Researcher: The target is large ribosomal subunit protein uL24 from Mycobacterium ulcerans: MKVHKGDTVLVVSGKDKGAKGKVLQAYPERNRVLVEGVNRIKKHTAISTNQRGAKSGGIVTQEAPIHVSNVMVVDSDGKPTRIGYRVDEETGKRVRISKRNGKDIQA

The starting binder is an antibody Fv: VH: QVQLVQSGAEVKKPGASVKVSCKASGYTFTDDSINWMRQAPGQGLEWMGWIFPGMRRTKYADKFQGRVTFTLDTSISTAYMELSRLRSDDTAVYYCARGDLNLDGVVTYWGQGTLVTVSS VL: DVVMTQSPLSLPVTLGQPASISCRSSQSLLARNGDNFLHWYLQKPGQSPQLLIYKASNRFSGVPDRFSGSGSGTDFTLKISRVEAEDVGVYYCMQDLEDPFTFGQGTKLEIK

Folding the sequences together gives this model.
Amino acid sequence: MKVHKGDTVLVVSGKDKGAKGKVLQAYPERNRVLVEGVNRIKKHTAISTNQRGAKSGGIVTQEAPIHVSNVMVVDSDGKPTRIGYRVDEETGKRVRISKRNGKDIQA
Amino acid sequence: QVQLVQSGAEVKKPGASVKVSCKASGYTFTDDSINWMRQAPGQGLEWMGWIFPGMRRTKYADKFQGRVTFTLDTSISTAYMELSRLRSDDTAVYYCARGDLNLDGVVTYWGQGTLVTVSS
Amino acid sequence: DVVMTQSPLSLPVTLGQPASISCRSSQSLLARNGDNFLHWYLQKPGQSPQLLIYKASNRFSGVPDRFSGSGSGTDFTLKISRVEAEDVGVYYCMQDLEDPFTFGQGTKLEIK
């Protein structure tokens, strides 16, 4: 899956179209990602009561996963890009770069 | 001076395929999308899908899924739309248009259109 | 699919008079960020469409200030403060919030 945790992505369709957010979690087997501030839904959670009778839980709003086809990785200029690679001379590992501007995807 | 210049008119028989070209200039081809629309004679506009040259990603409207293919030649800043198994009701003017990502994909500049006539 | 309904479909206007075109969508075009993904195009006779107004109310570059857009959610309006001869053509609203992107039927503006 080309989208990784920590990438900034642009939402390209649906009610969150135009939003940019950081990928909080990637789910490669389902081709889905959890994006900060995107696809927030109401979720019913267990209500709990602390020792003083205060209640927590109930209906909360949280991000839900969206399909990777609805997002595009953006580069350091905030623009959608294809992913290229360079070899880091110190580690020998491949580092993802923007094919658009030549800079690292995650600085 | 953004320009999208399309290939010339075509006449096809039912069952054939057509490939329309769209050459872009005046902007960085890989920064934005190319949208494809068509307009049957005397009728309104219909969106067929988009391609992002920079990402080589496509979206096809369900109506055209399985019959339409969008391709690219980035070396000449050109997008292509191929429609197969043509029918007489595919007779239309086909347009390419730039989707401007700085405006969240809004379709801005259109090509001049390519008339495709399908007749027996 | 989001259905886009324009009214009127035919709009004869006296030169120099105002004109108004309505577009209604079958579901809200208001994105969570506050933008309305509703755009207006003019197709002059024999030409390809050209963008007039994007995101409901923003005038595109080079479009005369006699054109304005308003509305939000499901109801949108394009206004021409004083119709000129060059404004003749078919006006389309379009939504690009939900796939497939869809257009209204068109409003043919002509000088009477």

Where do they meet?

Modeller: Mostly along target loops and strands. VH covers the target's Met72 and Pro80, while VL meets its loop from Gly14 to Lys17. Binder residues carry VH or VL, all others are the target's, and numbering is sequential along each chain. Every structure and binding effect here is computed, not measured.

Researcher: The first round puts glutamine in place of VH Met55, which lies against Met72, Pro80 and Thr81. Could that give a tighter hold than the parent, the best design so far?

Modeller: No, the predicted hold stays similar. Glutamine trades that packing for hydrogen bonds to the backbone of Val73 and Thr81, apparently an even exchange. Methionine stays.

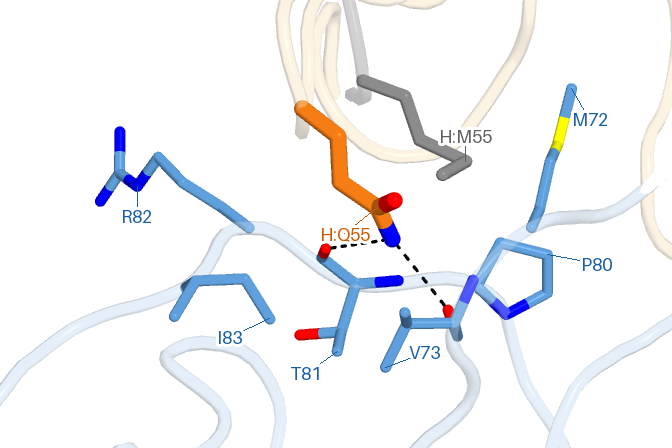
Glutamine (orange) in place of VH Met55 (gray), with target residues including Met72, Val73, Pro80 and Thr81 in blue. In every panel, a dashed line is a polar contact in that particular model; the text follows the consensus of the predictions, so the two can differ.

Researcher: VH Pro53, in CDR-H2, has no lasting contact with the target. Is a variant with valine in its place going to bind worse?

Modeller: No, about equally in the prediction. Valine also stays clear of the target, which may be why the mutation matters little despite some shifts in other contacts.

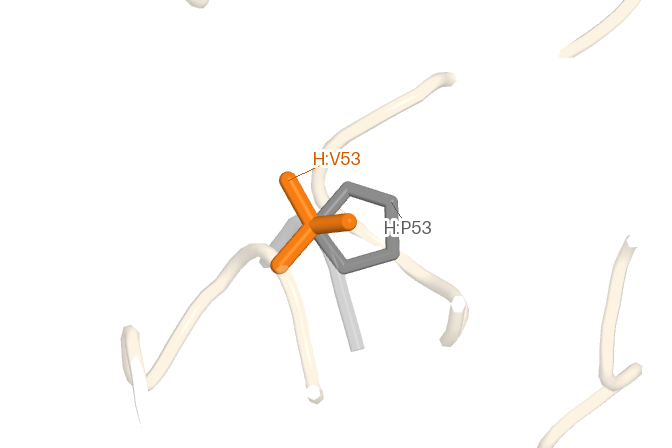
Valine in place of VH Pro53, with no target residue near enough to show.

Researcher: VH Asp104, in CDR-H3, only grazes Lys17 and Gly18. Suppose threonine takes its place. Does this become a poorer binder?

Modeller: No, a better one by prediction, and it becomes the parent. Threonine rests against Lys17. A compact, uncharged side chain probably suits the hydrocarbon stem of that lysine better than an aspartate that forms no salt bridge with it.

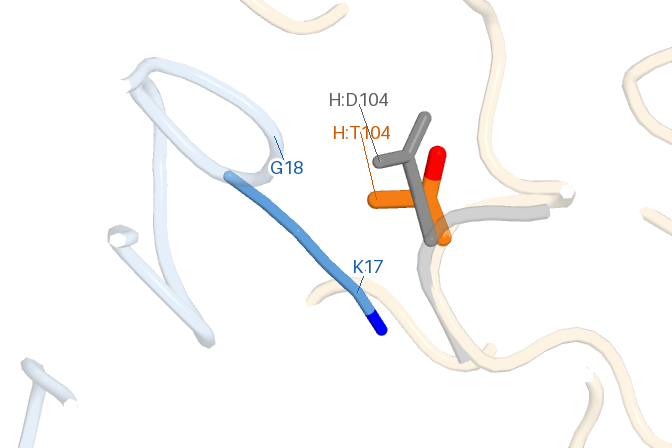
Threonine in place of VH Asp104, beside the target's Lys17 and Gly18.

Researcher: VL Glu98, in CDR-L3, brushes Gly14 and Lys15. Does lysine in its place undermine what the parent does well?

Modeller: Yes, predicted binding suffers greatly. The variant cannot be placed reliably on the target, so its contacts are unknown. One plausible cause is repulsion from putting a positive charge near Lys15, where the glutamate offers a negative one.

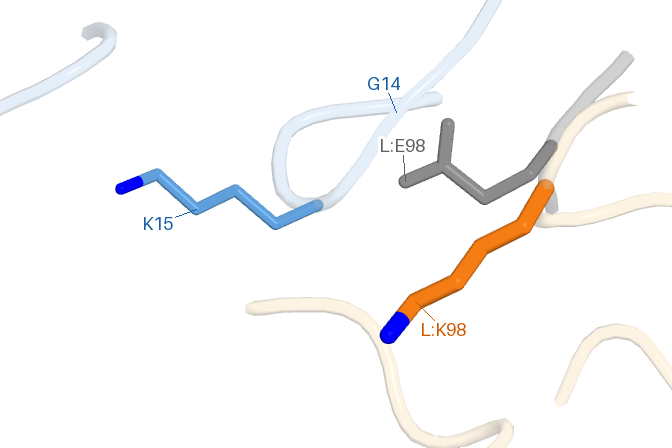
Lysine in place of VL Glu98, with the target's Gly14 and Lys15.

Researcher: Could isoleucine in place of VH Thr104, which leans on Lys17, tighten the hold?

Modeller: No, the computed hold is much the same. Isoleucine touches both Lys17 and Gly18, and elsewhere VH Asp31 gains a salt bridge to Arg100. Threonine and isoleucine both branch close to the backbone, so shape may matter more here than the hydroxyl. The parent keeps threonine.

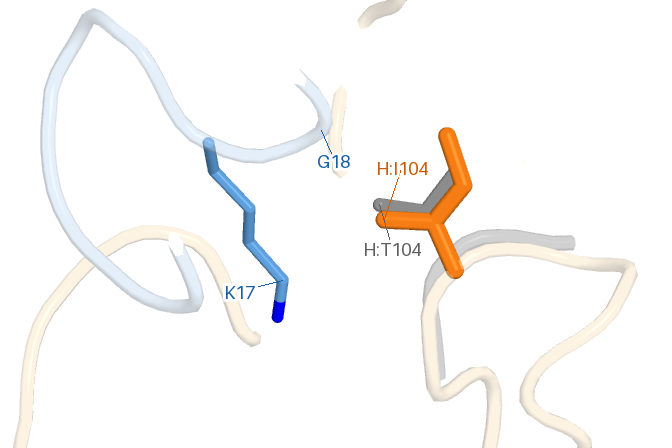
Isoleucine in place of VH Thr104, next to the target's Lys17 and Gly18.

Researcher: VH Arg56 sits close to another positive charge, the target's Arg82. Is the variant with lysine in its place going to bind worse?

Modeller: Yes, slightly worse, as modelled. Lysine contacts Arg82 but keeps the like charges together, and VH Met55 loses Pro80 while gaining Arg82. That disturbance of nearby packing might account for the small cost.

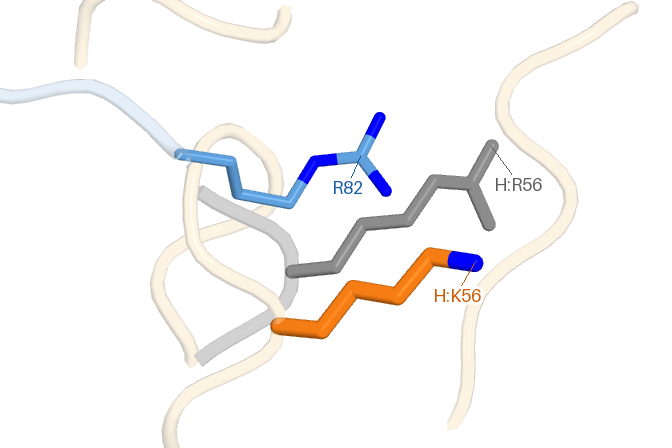
Lysine in place of VH Arg56, near the target's Arg82.

Researcher: Suppose we have phenylalanine in place of VH Leu101, the CDR-H3 residue lying against Pro80. Is that a poorer binder?

Modeller: No, it is predicted to be a far better one, and it is the new parent. The ring reaches Leu10 and Met72, on the target's strands. The likely benefit is that it covers a hydrophobic patch the leucine leaves open in this setting.

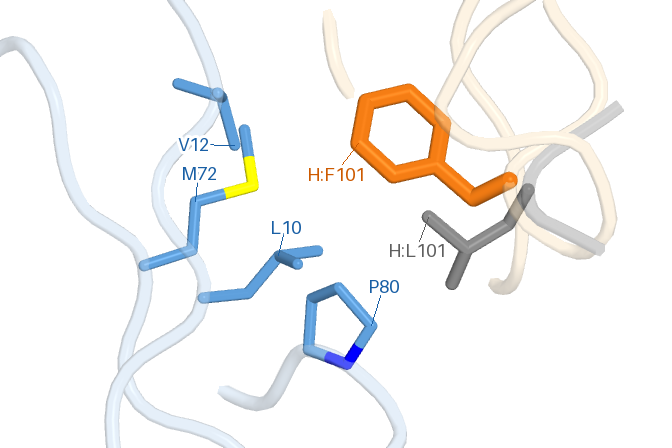
Phenylalanine in place of VH Leu101, among the target's Leu10, Val12, Met72 and Pro80.

Researcher: VL Arg32, in CDR-L1, forms a salt bridge with Asp16 and a backbone hydrogen bond with Lys15, whose positive charge is close by. Does tryptophan in its place undermine the parent?

Modeller: Yes, severely, according to the prediction. Tryptophan keeps the backbone bond, hydrogen bonds to Asp16 and lies against Asp16 and Ala19, but the salt bridge is gone. A bulky neutral ring seems a poor substitute for arginine at this charged loop, even with new contacts.

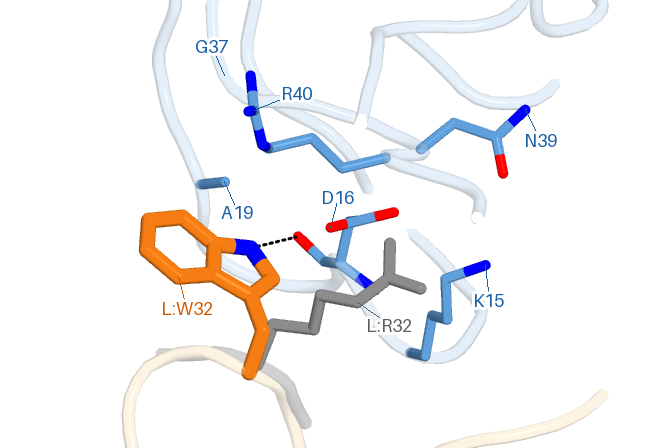
Tryptophan in place of VL Arg32, with target residues including Lys15, Asp16, Ala19 and Arg40.

Researcher: VH Gly105 makes no consistent contact with the target. Could phenylalanine in its place give a tighter hold?

Modeller: Yes, a slightly tighter predicted hold, and the mutation is carried forward. The ring only skims Leu10, Val12 and Met72, while VH Phe101 gives up Met72 and picks up Lys79 and Pro80. The two rings may share the hydrophobic surface between them.

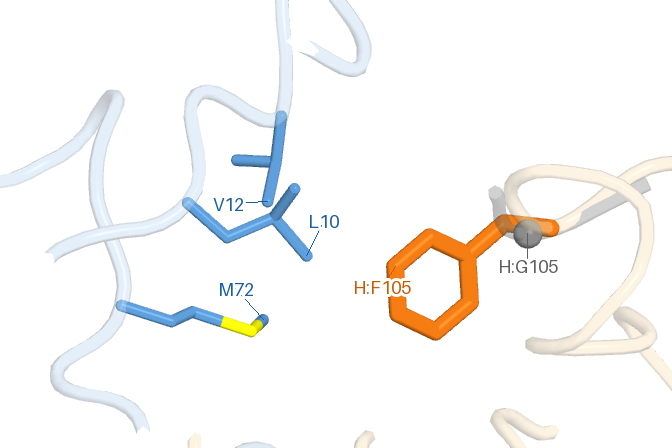
Phenylalanine in place of VH Gly105, near the target's Leu10, Val12 and Met72.

Researcher: This round puts alanine in place of VH Gly54, which has only fleeting contact with Arg82. Is it going to bind worse?

Modeller: Yes, it is expected to bind worse. Alanine makes a backbone hydrogen bond to Arg82, but VH Trp50 comes away from Met72. Glycine allows backbone shapes that other residues resist, and CDR-H2 may need that freedom.

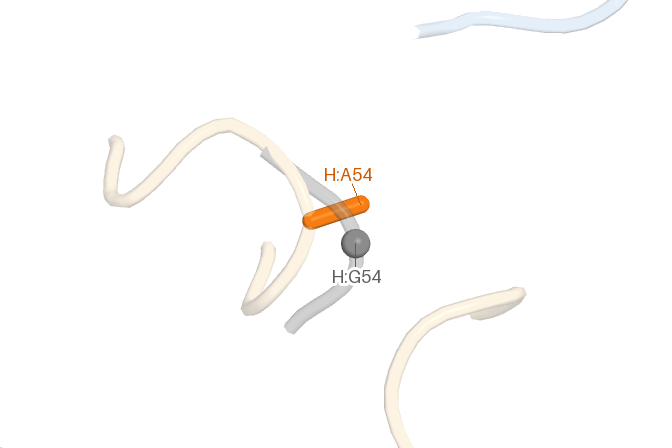
Alanine in place of VH Gly54, with no target residue drawn.

Researcher: In the present parent, VH Arg56 lies against Arg82 despite their like charges. Suppose glycine takes its place. Is the binder poorer?

Modeller: Yes, a little poorer in the prediction. Glycine removes the charge conflict but hardly reaches Arg82. Since lysine also falls slightly short, arginine itself seems mildly preferred, though the contacts don't show why.

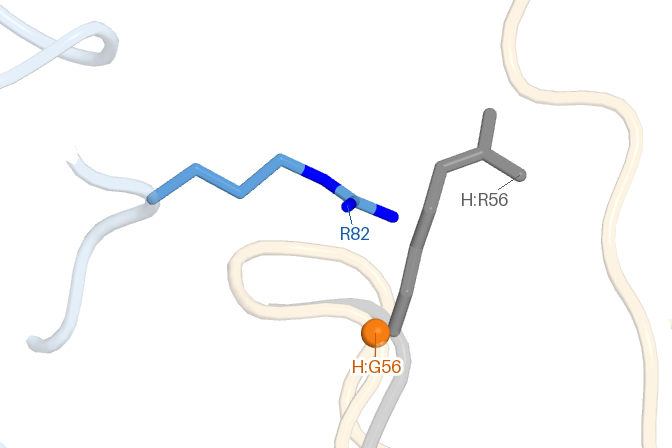
Glycine in place of VH Arg56, beside the target's Arg82.

Researcher: VL Asp96 holds Lys17 through a salt bridge and a backbone hydrogen bond. Does serine in its place undermine the parent's binding?

Modeller: No, it is predicted to keep pace. The salt bridge goes and the backbone bond remains. An exposed charge pair competes with water, so this one may add little overall. Aspartate stays in the parent.

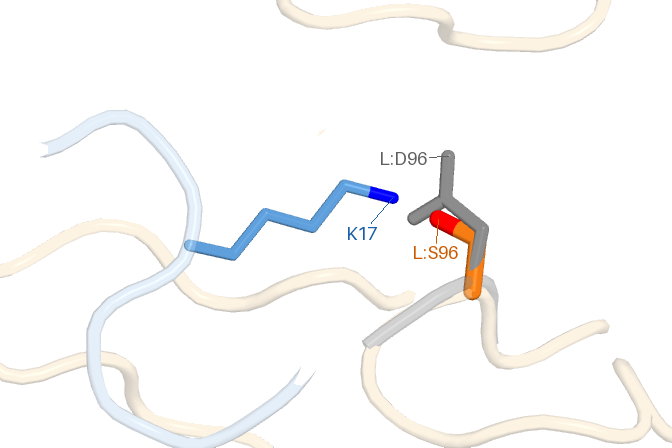
Serine in place of VL Asp96, with the target's Lys17.

Researcher: Could leucine in place of VH Trp50, whose ring rests on Met72, strengthen the hold?

Modeller: No, the modelled hold is looser. Leucine makes no stable target contact. VH Phe52 also loses Pro80, VH Arg57 its bond to Ser69, and VH Phe101 its contact with Leu10. The large ring probably supports its neighbours as well as covering Met72.

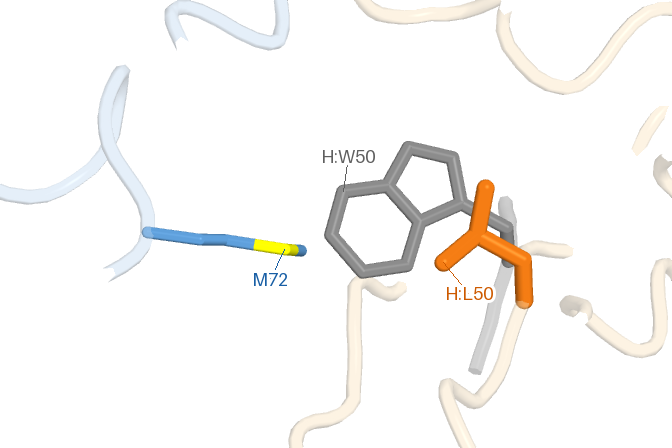
Leucine in place of VH Trp50, near the target's Met72.

Researcher: What about tyrosine in place of VH Thr104, which sits against Lys17? Is that variant going to bind worse?

Modeller: Yes, far worse by prediction. Tyrosine lies on Gly18 instead of Lys17, and VH Phe101 loses Leu10. With threonine and isoleucine both accommodated, the ring is probably too large and displaces CDR-H3.

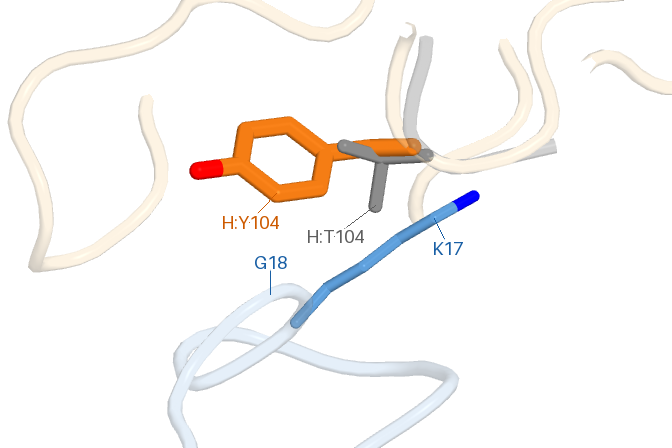
Tyrosine in place of VH Thr104, alongside the target's Lys17 and Gly18.

Researcher: Suppose valine stands in place of VH Gly54, which scarcely meets Arg82. Does that make a poorer binder?

Modeller: Yes, a poorer one, as computed. Like alanine, valine gains a backbone hydrogen bond to Arg82 while VH Trp50 loses Met72, and here VH Met55 also loses Thr81. The repeated pattern suggests that a side chain at this position unsettles the loop.

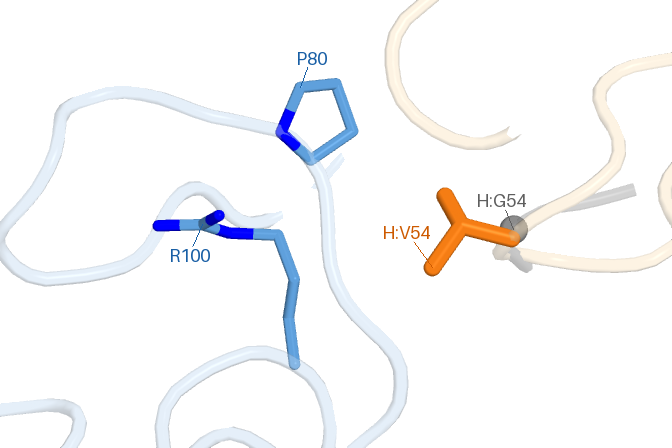
Valine in place of VH Gly54, with the target's Pro80 and Arg100.

Researcher: VH Phe101 now touches Leu10, Lys79 and Pro80. Does putting leucine back in its place undermine the parent?

Modeller: No, predicted binding keeps pace, although leucine touches only Pro80. The earlier large gain comes with glycine at VH position 105. Now VH Phe105 sits near the same hydrophobic patch and may make the other ring partly redundant. The parent retains both.

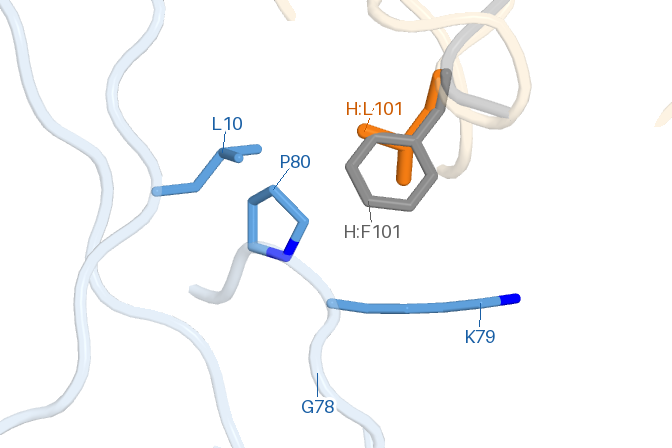
Leucine in place of VH Phe101, among the target's Leu10, Gly78, Lys79 and Pro80.

Researcher: VH Arg57 hydrogen bonds to the backbone of Ser69 and Val71. Could lysine in its place give a tighter hold?

Modeller: No, the expected hold stays similar. Lysine makes the same backbone bonds and also touches Met72, so either long, positive hydrogen bond donor appears to serve. Arginine remains.

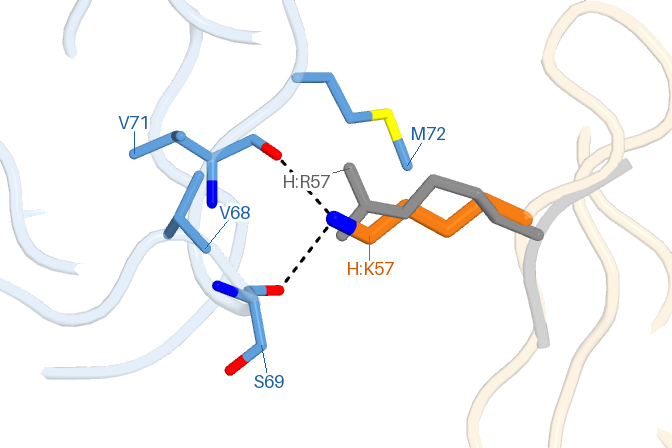
Lysine in place of VH Arg57, by the target's Val68, Ser69, Val71 and Met72.

Researcher: Which design comes out best overall?

Modeller: The one with threonine in place of VH Asp104 and phenylalanine in place of both VH Leu101 and VH Gly105. It is predicted to bind far better than the start, with a confidently modelled interface. Its sequence is: VH: QVQLVQSGAEVKKPGASVKVSCKASGYTFTDDSINWMRQAPGQGLEWMGWIFPGMRRTKYADKFQGRVTFTLDTSISTAYMELSRLRSDDTAVYYCARGDFNLTFVVTYWGQGTLVTVSS VL: DVVMTQSPLSLPVTLGQPASISCRSSQSLLARNGDNFLHWYLQKPGQSPQLLIYKASNRFSGVPDRFSGSGSGTDFTLKISRVEAEDVGVYYCMQDLEDPFTFGQGTKLEIK

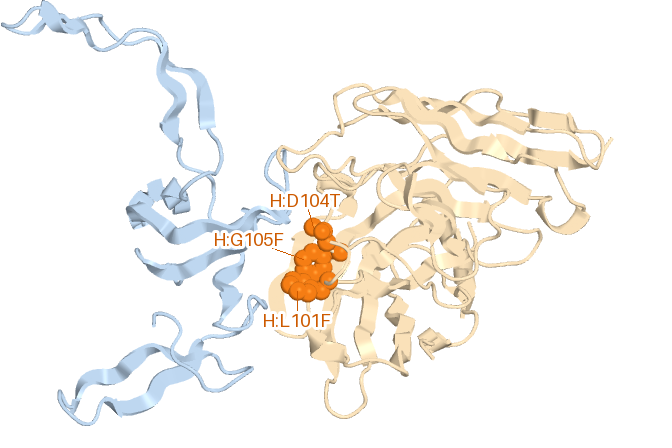
The whole final complex, with the target pale blue, the binder pale orange and the side chains that differ from the start as orange spheres.

Researcher: So what does this target want from a binder?

Modeller: The predictions favor hydrophobic cover over Leu10, Met72 and Pro80. VH Trp50, VH Phe52 and VH Met55 supply part of it, though glutamine can stand in for the methionine. CDR-H3 does best with an aromatic ring near that patch, and once VH Phe105 is present, leucine or phenylalanine serves at VH position 101. VH position 104 favors a compact, branched, uncharged residue against Lys17, and VH position 57 a long donor for the backbone of Ser69 and Val71.

At the charged loop, VL Phe37 lies against Lys17, while VL Arg32, VL Asp96 and VL Leu97 make backbone hydrogen bonds. The charge on VL Asp96 looks dispensable. VL Arg32 is worth keeping, although its salt bridge to Asp16 is absent from the final model and so may not explain its value.

The largest predicted losses come from tryptophan at VL position 32, tyrosine at VH position 104 and reversing the charge of VL Glu98. The predictions also argue against shrinking VH Trp50 to leucine, adding a side chain to VH Gly54 and, more mildly, replacing VH Arg56.